Mutating a minibinder against a Bacteroides DUF4377 domain-containing protein

Target sequence: MKKCLFLTTYLVVLFLTACEDNKPTFTRAAIISEDFVSPRMKYPAEVEFEGDRRGSETSPNEYDVYQKFTAKNAFGVKSSYVYKIHMVYKSGDWTDVNSWTYDSLIIEEISTGEQHKYNSPTD

Starting binder: DKEELKFLLFRLYRYFKKKNKKNAKMAKKIFKVVDSKPKLSSFQKFIMKIILKKMKKDMPEEDKEMVDEVLKELQ

Co-folded model of the target and the binder:
């Protein structure tokens, strides 16, 4: 009881000082890009992003993001990949993947050079 | 740094989103404070560490490293 009240009080203090905005940034795009990539892999829960996020804001609300990651390939063997995505922020809560879209996602298995290309989140 | 902290916290949020709604809400709240502030005070960091350590206790041993990585970046 006391621990739950204490944590609730701390959470309220934290939220009272938070400022909410949904303005897209490169960092926010880079975070969400991972939610577009993981589902394309055979084992989404085993995807490990390397953290070498690079790219830029190419136009207002539009971002190029690329990053290396490891995942199991179709044979269940751990392999290295890189993705490149051109994302667009539409509207809404930026933490929601549905507030974004993309018109180009390229995922490449580094060892083979094999690429898979997608033109939209529903593709 | 602060950018890496954001990525690690969002990863923790994704983890709990499927496993523990209470902890998912808490992780998202912590993430939003970090994302909205140019700098975190020592008091904010202290409170976040307490919350994160409590979340860690609810996790299987093999998954606890996710929280440890956040705690390392929060220092």
């Amino acid at each position: 009881m006391k621990k739950c009240l204490f944590l609730t009080t701390y959470l309220v203090v934290l939220f009272l000082t938070a400022c909410e905005d949904n303005k897209p940034t490169f960092t926010r795009a880079a975070i969400i890009s991972e939610d577009f990539v993981s589902p394309r892999m055979k084992y989404p829960a085993e995807v490990e992003f390397e953290g070498d996020r690079r790219g830029s804001e190419t136009s207002p609300n539009e971002y190029d993001v690329y990053q290396k990651f490891t995942a199991k390939n179709a044979f269940g063997v751990k392999s290295s990949y890189v993705y490149k995505i051109h994302m667009v922020y539409k509207s809404g809560d930026w933490t929601d993947v549905n507030s974004w879209t993309y018109d180009s996602l390229i995922i490449e298995e580094i060892s083979t050079g094999e690429q898979h290309k997608y033109n939209s989140p529903t593709d | 740094d602060k950018e890496e902290l954001k990525f690690l916290l969002f990863r923790l949020y994704r983890y709990f989103k499927k496993k523990n709604k209470k902890n998912a809400k808490m992780a998202k709240k912590i993430f939003k404070v970090v994302d909205s502030k140019p700098k975190l005070s020592s008091f904010q960091k202290f409170i976040m560490k307490i919350i994160l350590k409590k979340m860690k206790k609810d996790m299987p041993e093999e998954d606890k490293e996710m929280v440890d990585e956040v705690l390392k970046e929060l220092q």

All structures and effects here are model predictions, and none has been tested by experiment.

1. The starting binder was our initial template, and we began with K28Y+I47S. K28, in helix 2, formed a salt bridge with target D93 and hydrogen-bonded and packed against T95; I47, in helix 3, grazed target Y10. Per the model, the pair probably lowered affinity. Y28 kept only the packing, and S47 made no lasting contact. The binder shifted, and its R14 lost bonds to target I31 and E34. Losing these polar links may explain the decline.

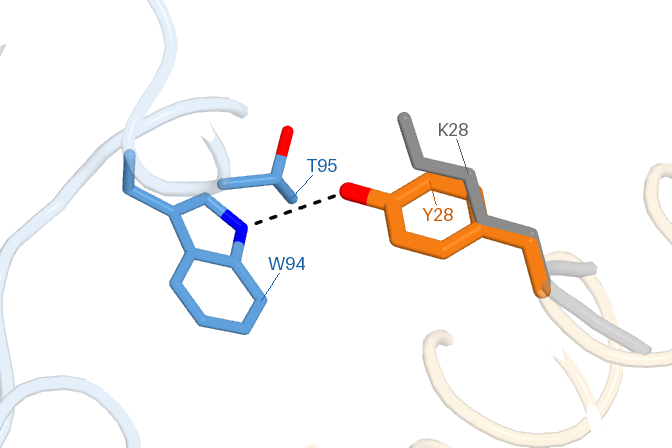
K28Y near target W94 and T95, with the old binder overlaid on the new pose, the old side chain gray, the new one orange and target residues blue. Here and below, any dashes link polar atoms that lie close in one sampled model; a bond that most other predictions lack is treated as absent in the text.

2. S42K+K64R changed positions in helices 3 and 4, neither in steady contact with the target. In this model, the binder appeared about as good at binding, so the template stayed. Both new side chains also remained off the interface, which likely explains the tolerance.

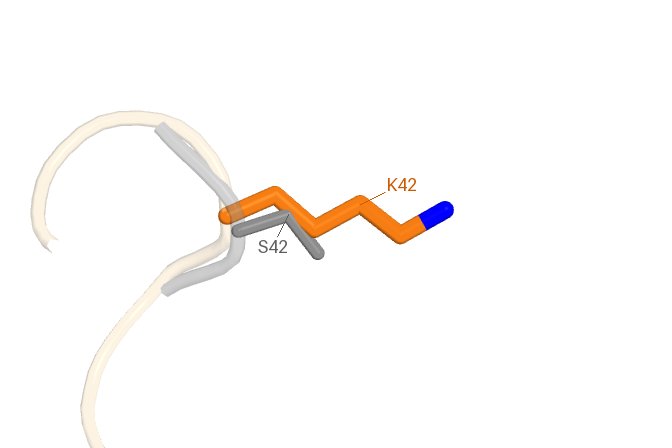
S42K, with no target residue close enough to draw.

3. Next came F7V+K54Y. F7, in helix 1, lay against target A30, I31, E34 and R53, while K54, in helix 3, had no regular partner. Predicted binding was far worse, and the complex could not be placed with confidence. Valine may be too short to cover the surface that the ring did, though K54Y could have contributed.

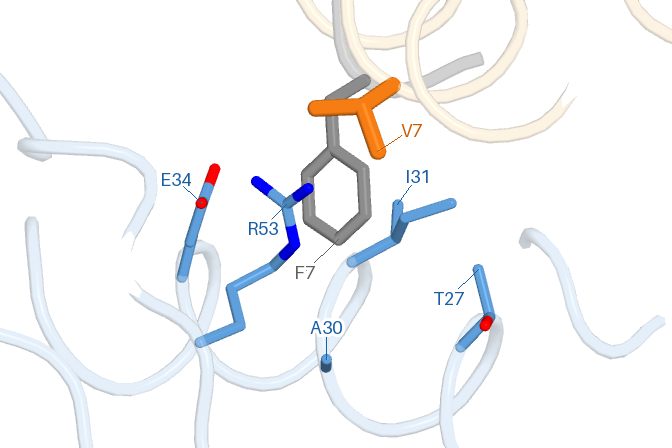
F7V beside target T27, A30, I31, E34 and R53.

4. In S36E+I50M+K72E, S36 of helix 2 brushed target A18 and C19, while I50 and K72, in helices 3 and 4, held no lasting contact. Following these mutations, predicted binding was essentially unaltered, and we kept the template. The pose shifted and E36 just reached target D21, suggesting that one marginal contact had replaced another.

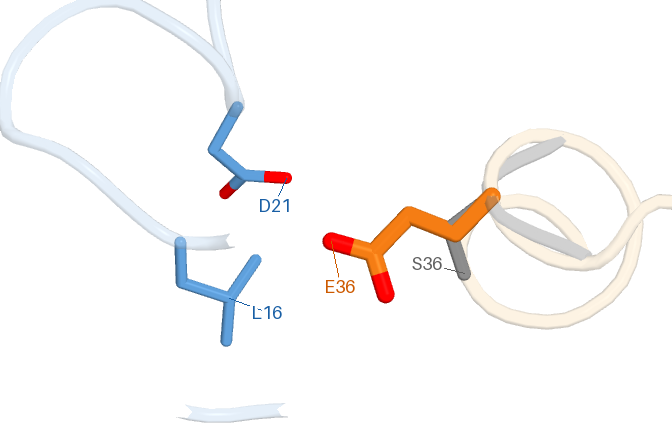
S36E near target L16 and D21, with the old binder overlaid on the new pose.

5. S36E+I50M+M66K repeated two of those mutations and added one at M66, a helix 4 residue off the interface. Per the model, affinity probably fell sharply, and no reliable pose emerged. The contacts did not explain this. Compared with variant 4, the difference lay in having M66K instead of K72E, so helix 4 may matter indirectly.

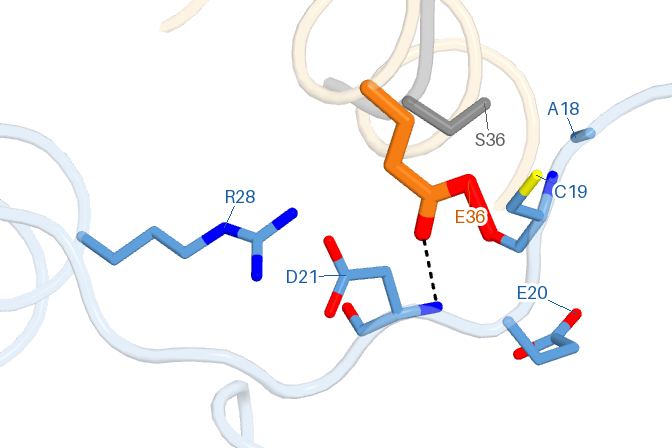
S36E near target A18, C19, E20, D21 and R28.

6. F7M+K37N replaced the helix 1 ring and a loop lysine that packed against target T17 and hydrogen-bonded to its backbone. In this model, the binder appeared worse at binding. M7 still reached target I31 and R53 but not A30 or E34, N37 let go of T17, and binder E4 lost its salt bridge to R53. A flexible methionine seemed only a partial substitute for the ring, although either mutation could have been costly.

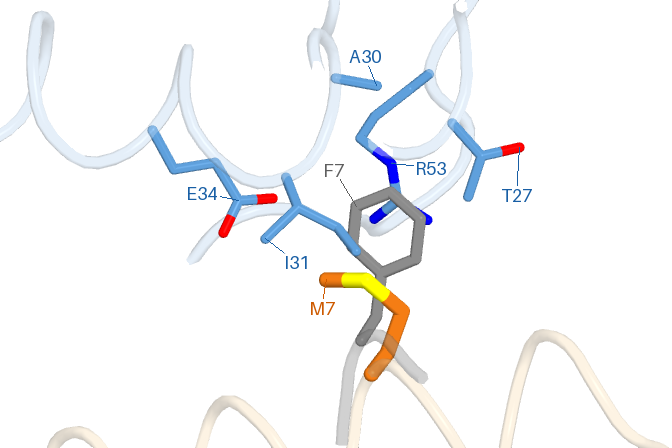
F7M beside target T27, A30, I31, E34 and R53.

7. F7H+R14K paired another change to that ring with one further along helix 1. R14 formed salt bridges with target E34 and D35 and a hydrogen bond to the I31 backbone. Under these mutations, predicted binding was much worse, with no trustworthy pose. Histidine is more polar than phenylalanine, and lysine keeps arginine's charge without its broad hydrogen-bonding head; either difference could have mattered.

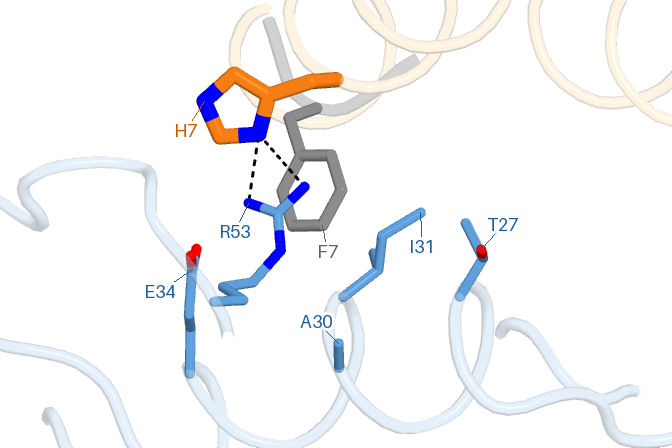
F7H beside target T27, A30, I31, E34 and R53.

8. K19R+E69K altered helices 1 and 4 at sites with no steady hold on the target. Following the pair, predicted binding was greatly enhanced, and this became the template. Neither new residue engaged the target, but binder R11 gained a salt bridge to target E34, while also sitting near the like-charged R53. The added positive charge may have suited the acidic patch, but the contacts left the size of the gain unexplained.

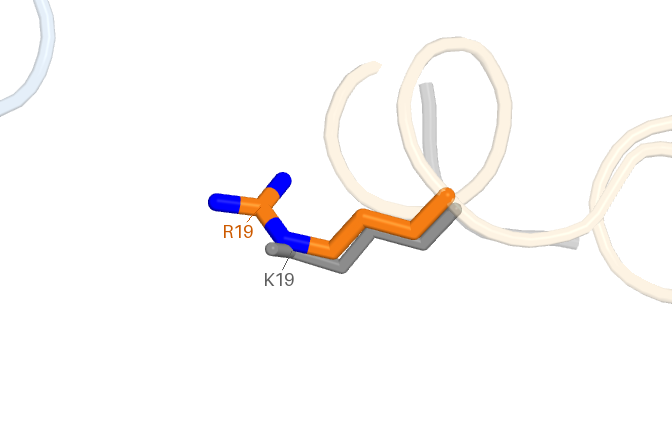
K19R, with no target residue near enough to show.

9. We then tried F7V+F31L+D35N. Alongside the F7 contact, this involved helix 2, where F31 packed against target I31 and W94, and binder D35 paired with target R28. Per the model, affinity probably dropped steeply, and the binder found no convincing position. Shrinking both rings and neutralizing the aspartate plausibly removed packing and charge pairing together.

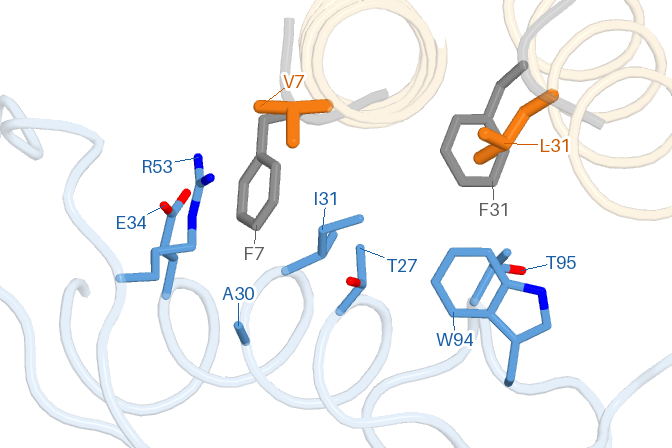
F7V and F31L near target A30, I31, E34, R53 and W94.

10. F7N+K28S+K29M changed F7 again, along with K28, which bonded to target T95, and its neighbor K29, which had leaned on target F15 in the starting complex. In this model, the binder appeared far worse at binding, and its placement was uncertain. A small, polar asparagine probably suits the A30 and I31 surface poorly, and serine lacks lysine's reach.

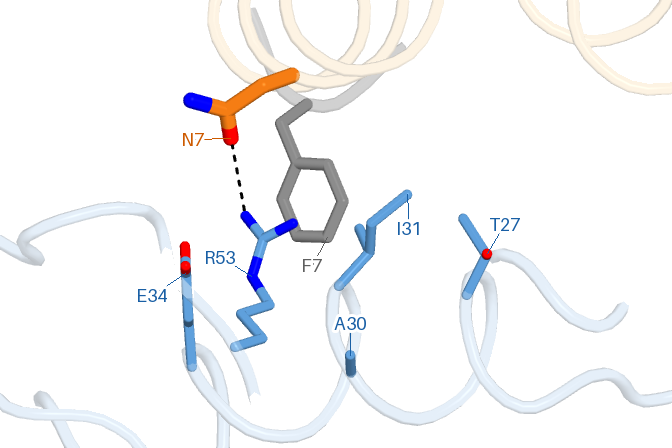
F7N beside target T27, A30, I31, E34 and R53.

11. E4L+F7M+F31I replaced both rings flanking target I31, plus the helix 1 glutamate paired with target R53. Under these mutations, computed binding was much worse. L4 made no stable contact, M7 touched only target G51, and I31 of the binder kept only target W94. Binder R11 also lost its salt bridge. Hydrophobicity alone, it seemed, could not replace the rings' shape or the glutamate's charge.

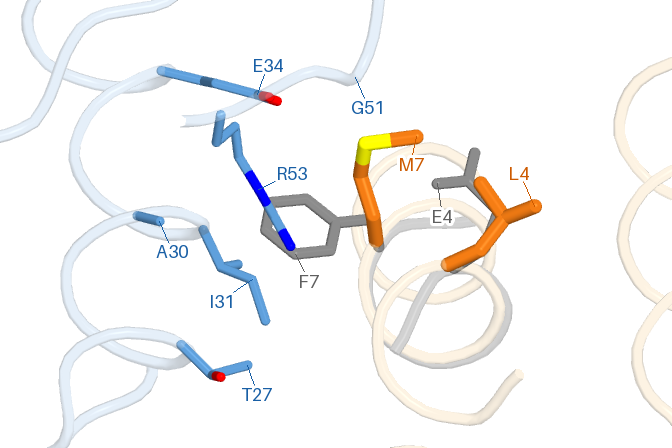
F7M and E4L near target A30, I31, E34, G51 and R53.

12. In I47F+M66K+K72E, I47 rested on target Y10, while the two helix 4 residues lay off the interface. Following these mutations, predicted binding was enhanced, and this became the template. F47 packed against target L11, and K66 and E72 remained unengaged. The larger ring may have suited that hydrophobic helix, but no mutation was isolated. Notice that M66K, also present in variant 5, was tolerated in this company.

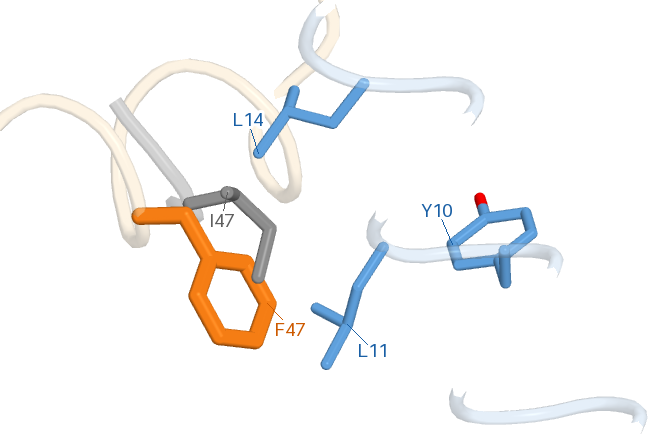
I47F beside target Y10, L11 and L14.

13. E3M+F7Y+R14Y lay entirely in helix 1. E3 hydrogen-bonded to target T27, F7 covered its usual patch, and R14 paired with target E34 and D35. Per the model, affinity probably fell a long way, leaving no dependable pose. Methionine cannot replicate the glutamate's hydrogen bond, nor tyrosine the arginine's salt bridges, so we could not tell whether a hydroxyl at position 7 was itself harmful.

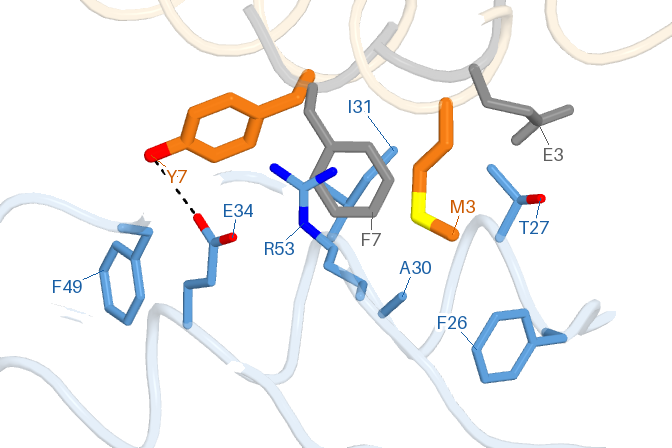
F7Y and E3M near target T27, A30, I31, E34 and R53.

14. K28R+D35G+F47V changed the binder's contacts with target T95, R28 and L11, respectively. In this model, the binder appeared much worse at binding, and its docking was unresolved. Glycine removes the acid and tends to destabilize helices, making D35G a plausible cause, though the other mutations could share responsibility.

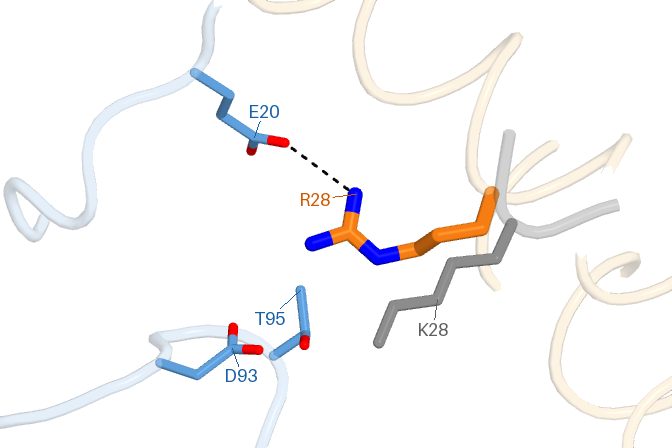
K28R near target E20, D93 and T95.

15. F43A+F47A+K64R replaced the helix 3 rings lying on target Y10 and L11, plus a helix 4 lysine off the interface. Under these mutations, predicted binding was largely unaffected, and the template stayed. None of the new residues held the target. This suggested that the helix 3 packing was dispensable, and cast doubt on F47 as the source of the gain in variant 12.

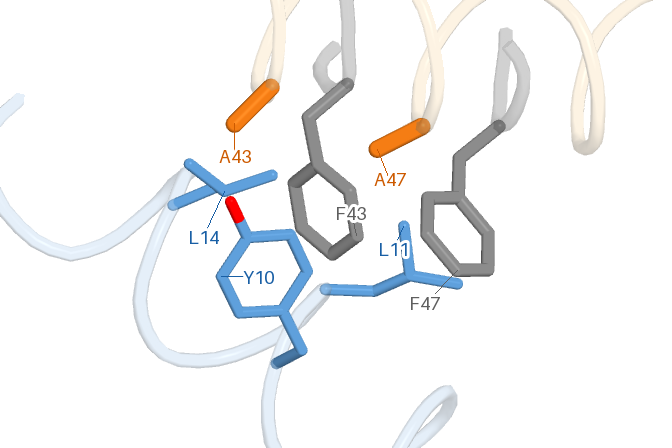
F47A and F43A beside target Y10, L11 and L14.

16. Next was F10L+F31W. F10, in helix 1, packed against target I31, I32 and T95, and F31 against target I31 and W94. Following the pair, predicted binding was greatly reduced, with no credible pose. Leucine might underfill its site and tryptophan overcrowd its own, but their effects could not be separated.

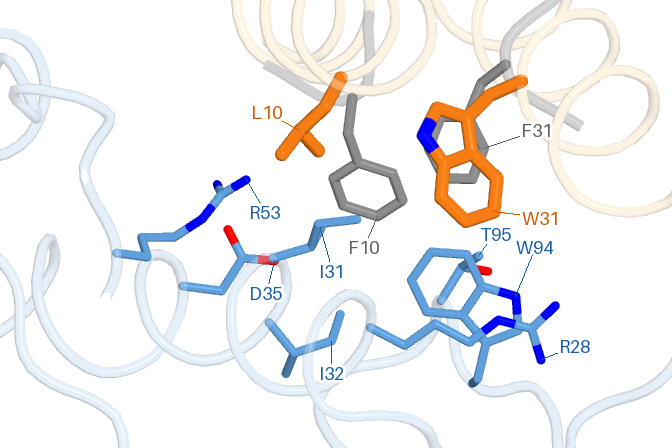
F10L and F31W near target I31, I32, W94 and T95.

17. F10R+R11P replaced that same helix 1 ring and the neighboring arginine, which paired with target E34. Per the model, affinity probably dropped sharply. R10 kept touching target I31 and gained a salt bridge to target D35 and a hydrogen bond to the T95 backbone. However, P11 made no lasting contact, and binder R14 and K28 lost hydrogen bonds. Proline likely disturbed the helix, and the new polar links apparently did not compensate.

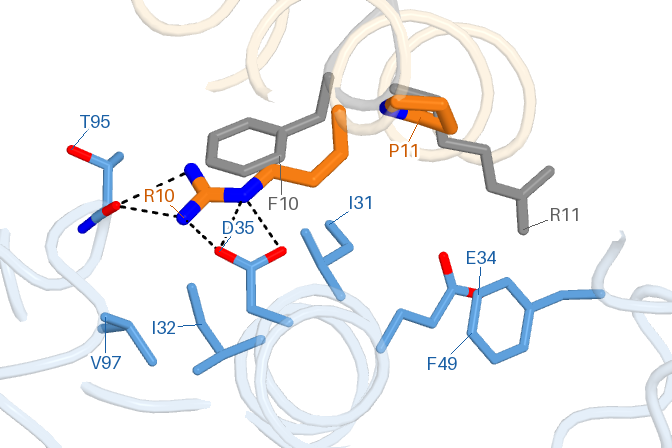
F10R and R11P near target I31, I32, E34, D35 and T95.

The best design was variant 12, carrying K19R+E69K+I47F+M66K+K72E. Its predicted binding was far better than the starting binder's, and its interface was modelled with confidence.

Final binder: DKEELKFLLFRLYRYFKKRNKKNAKMAKKIFKVVDSKPKLSSFQKFFMKIILKKMKKDMPEEDKEKVDKVLEELQ

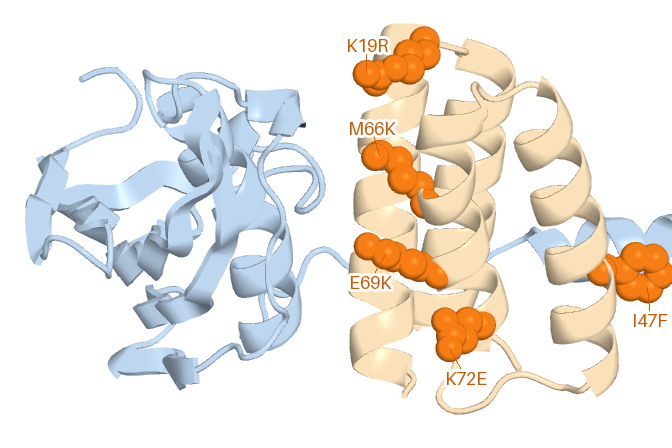
The final complex, with the target pale blue, the binder pale orange and the side chains that differ from the start as orange spheres.

So what does this target want? The predictions favor phenylalanines at binder positions 7, 10 and 31, gathered around target I31 and reaching A30, I32 and W94. Around them, they favor complementary polar residues: binder R11 and R14 facing target E34 and D35, binder E4 and D35 facing target R53 and R28, and binder E3 and K28 hydrogen-bonding to target T27 and T95. Binder K32 also paired with target E20, but was never varied.

The helix 3 rings appeared optional, while changes away from the interface sometimes mattered greatly and seemed to depend on their combination. The predictions argue against replacing the central rings, removing the paired charges, or putting proline or glycine into the contacting helices. Since every variant combined mutations, these preferences remain inferences about individual positions.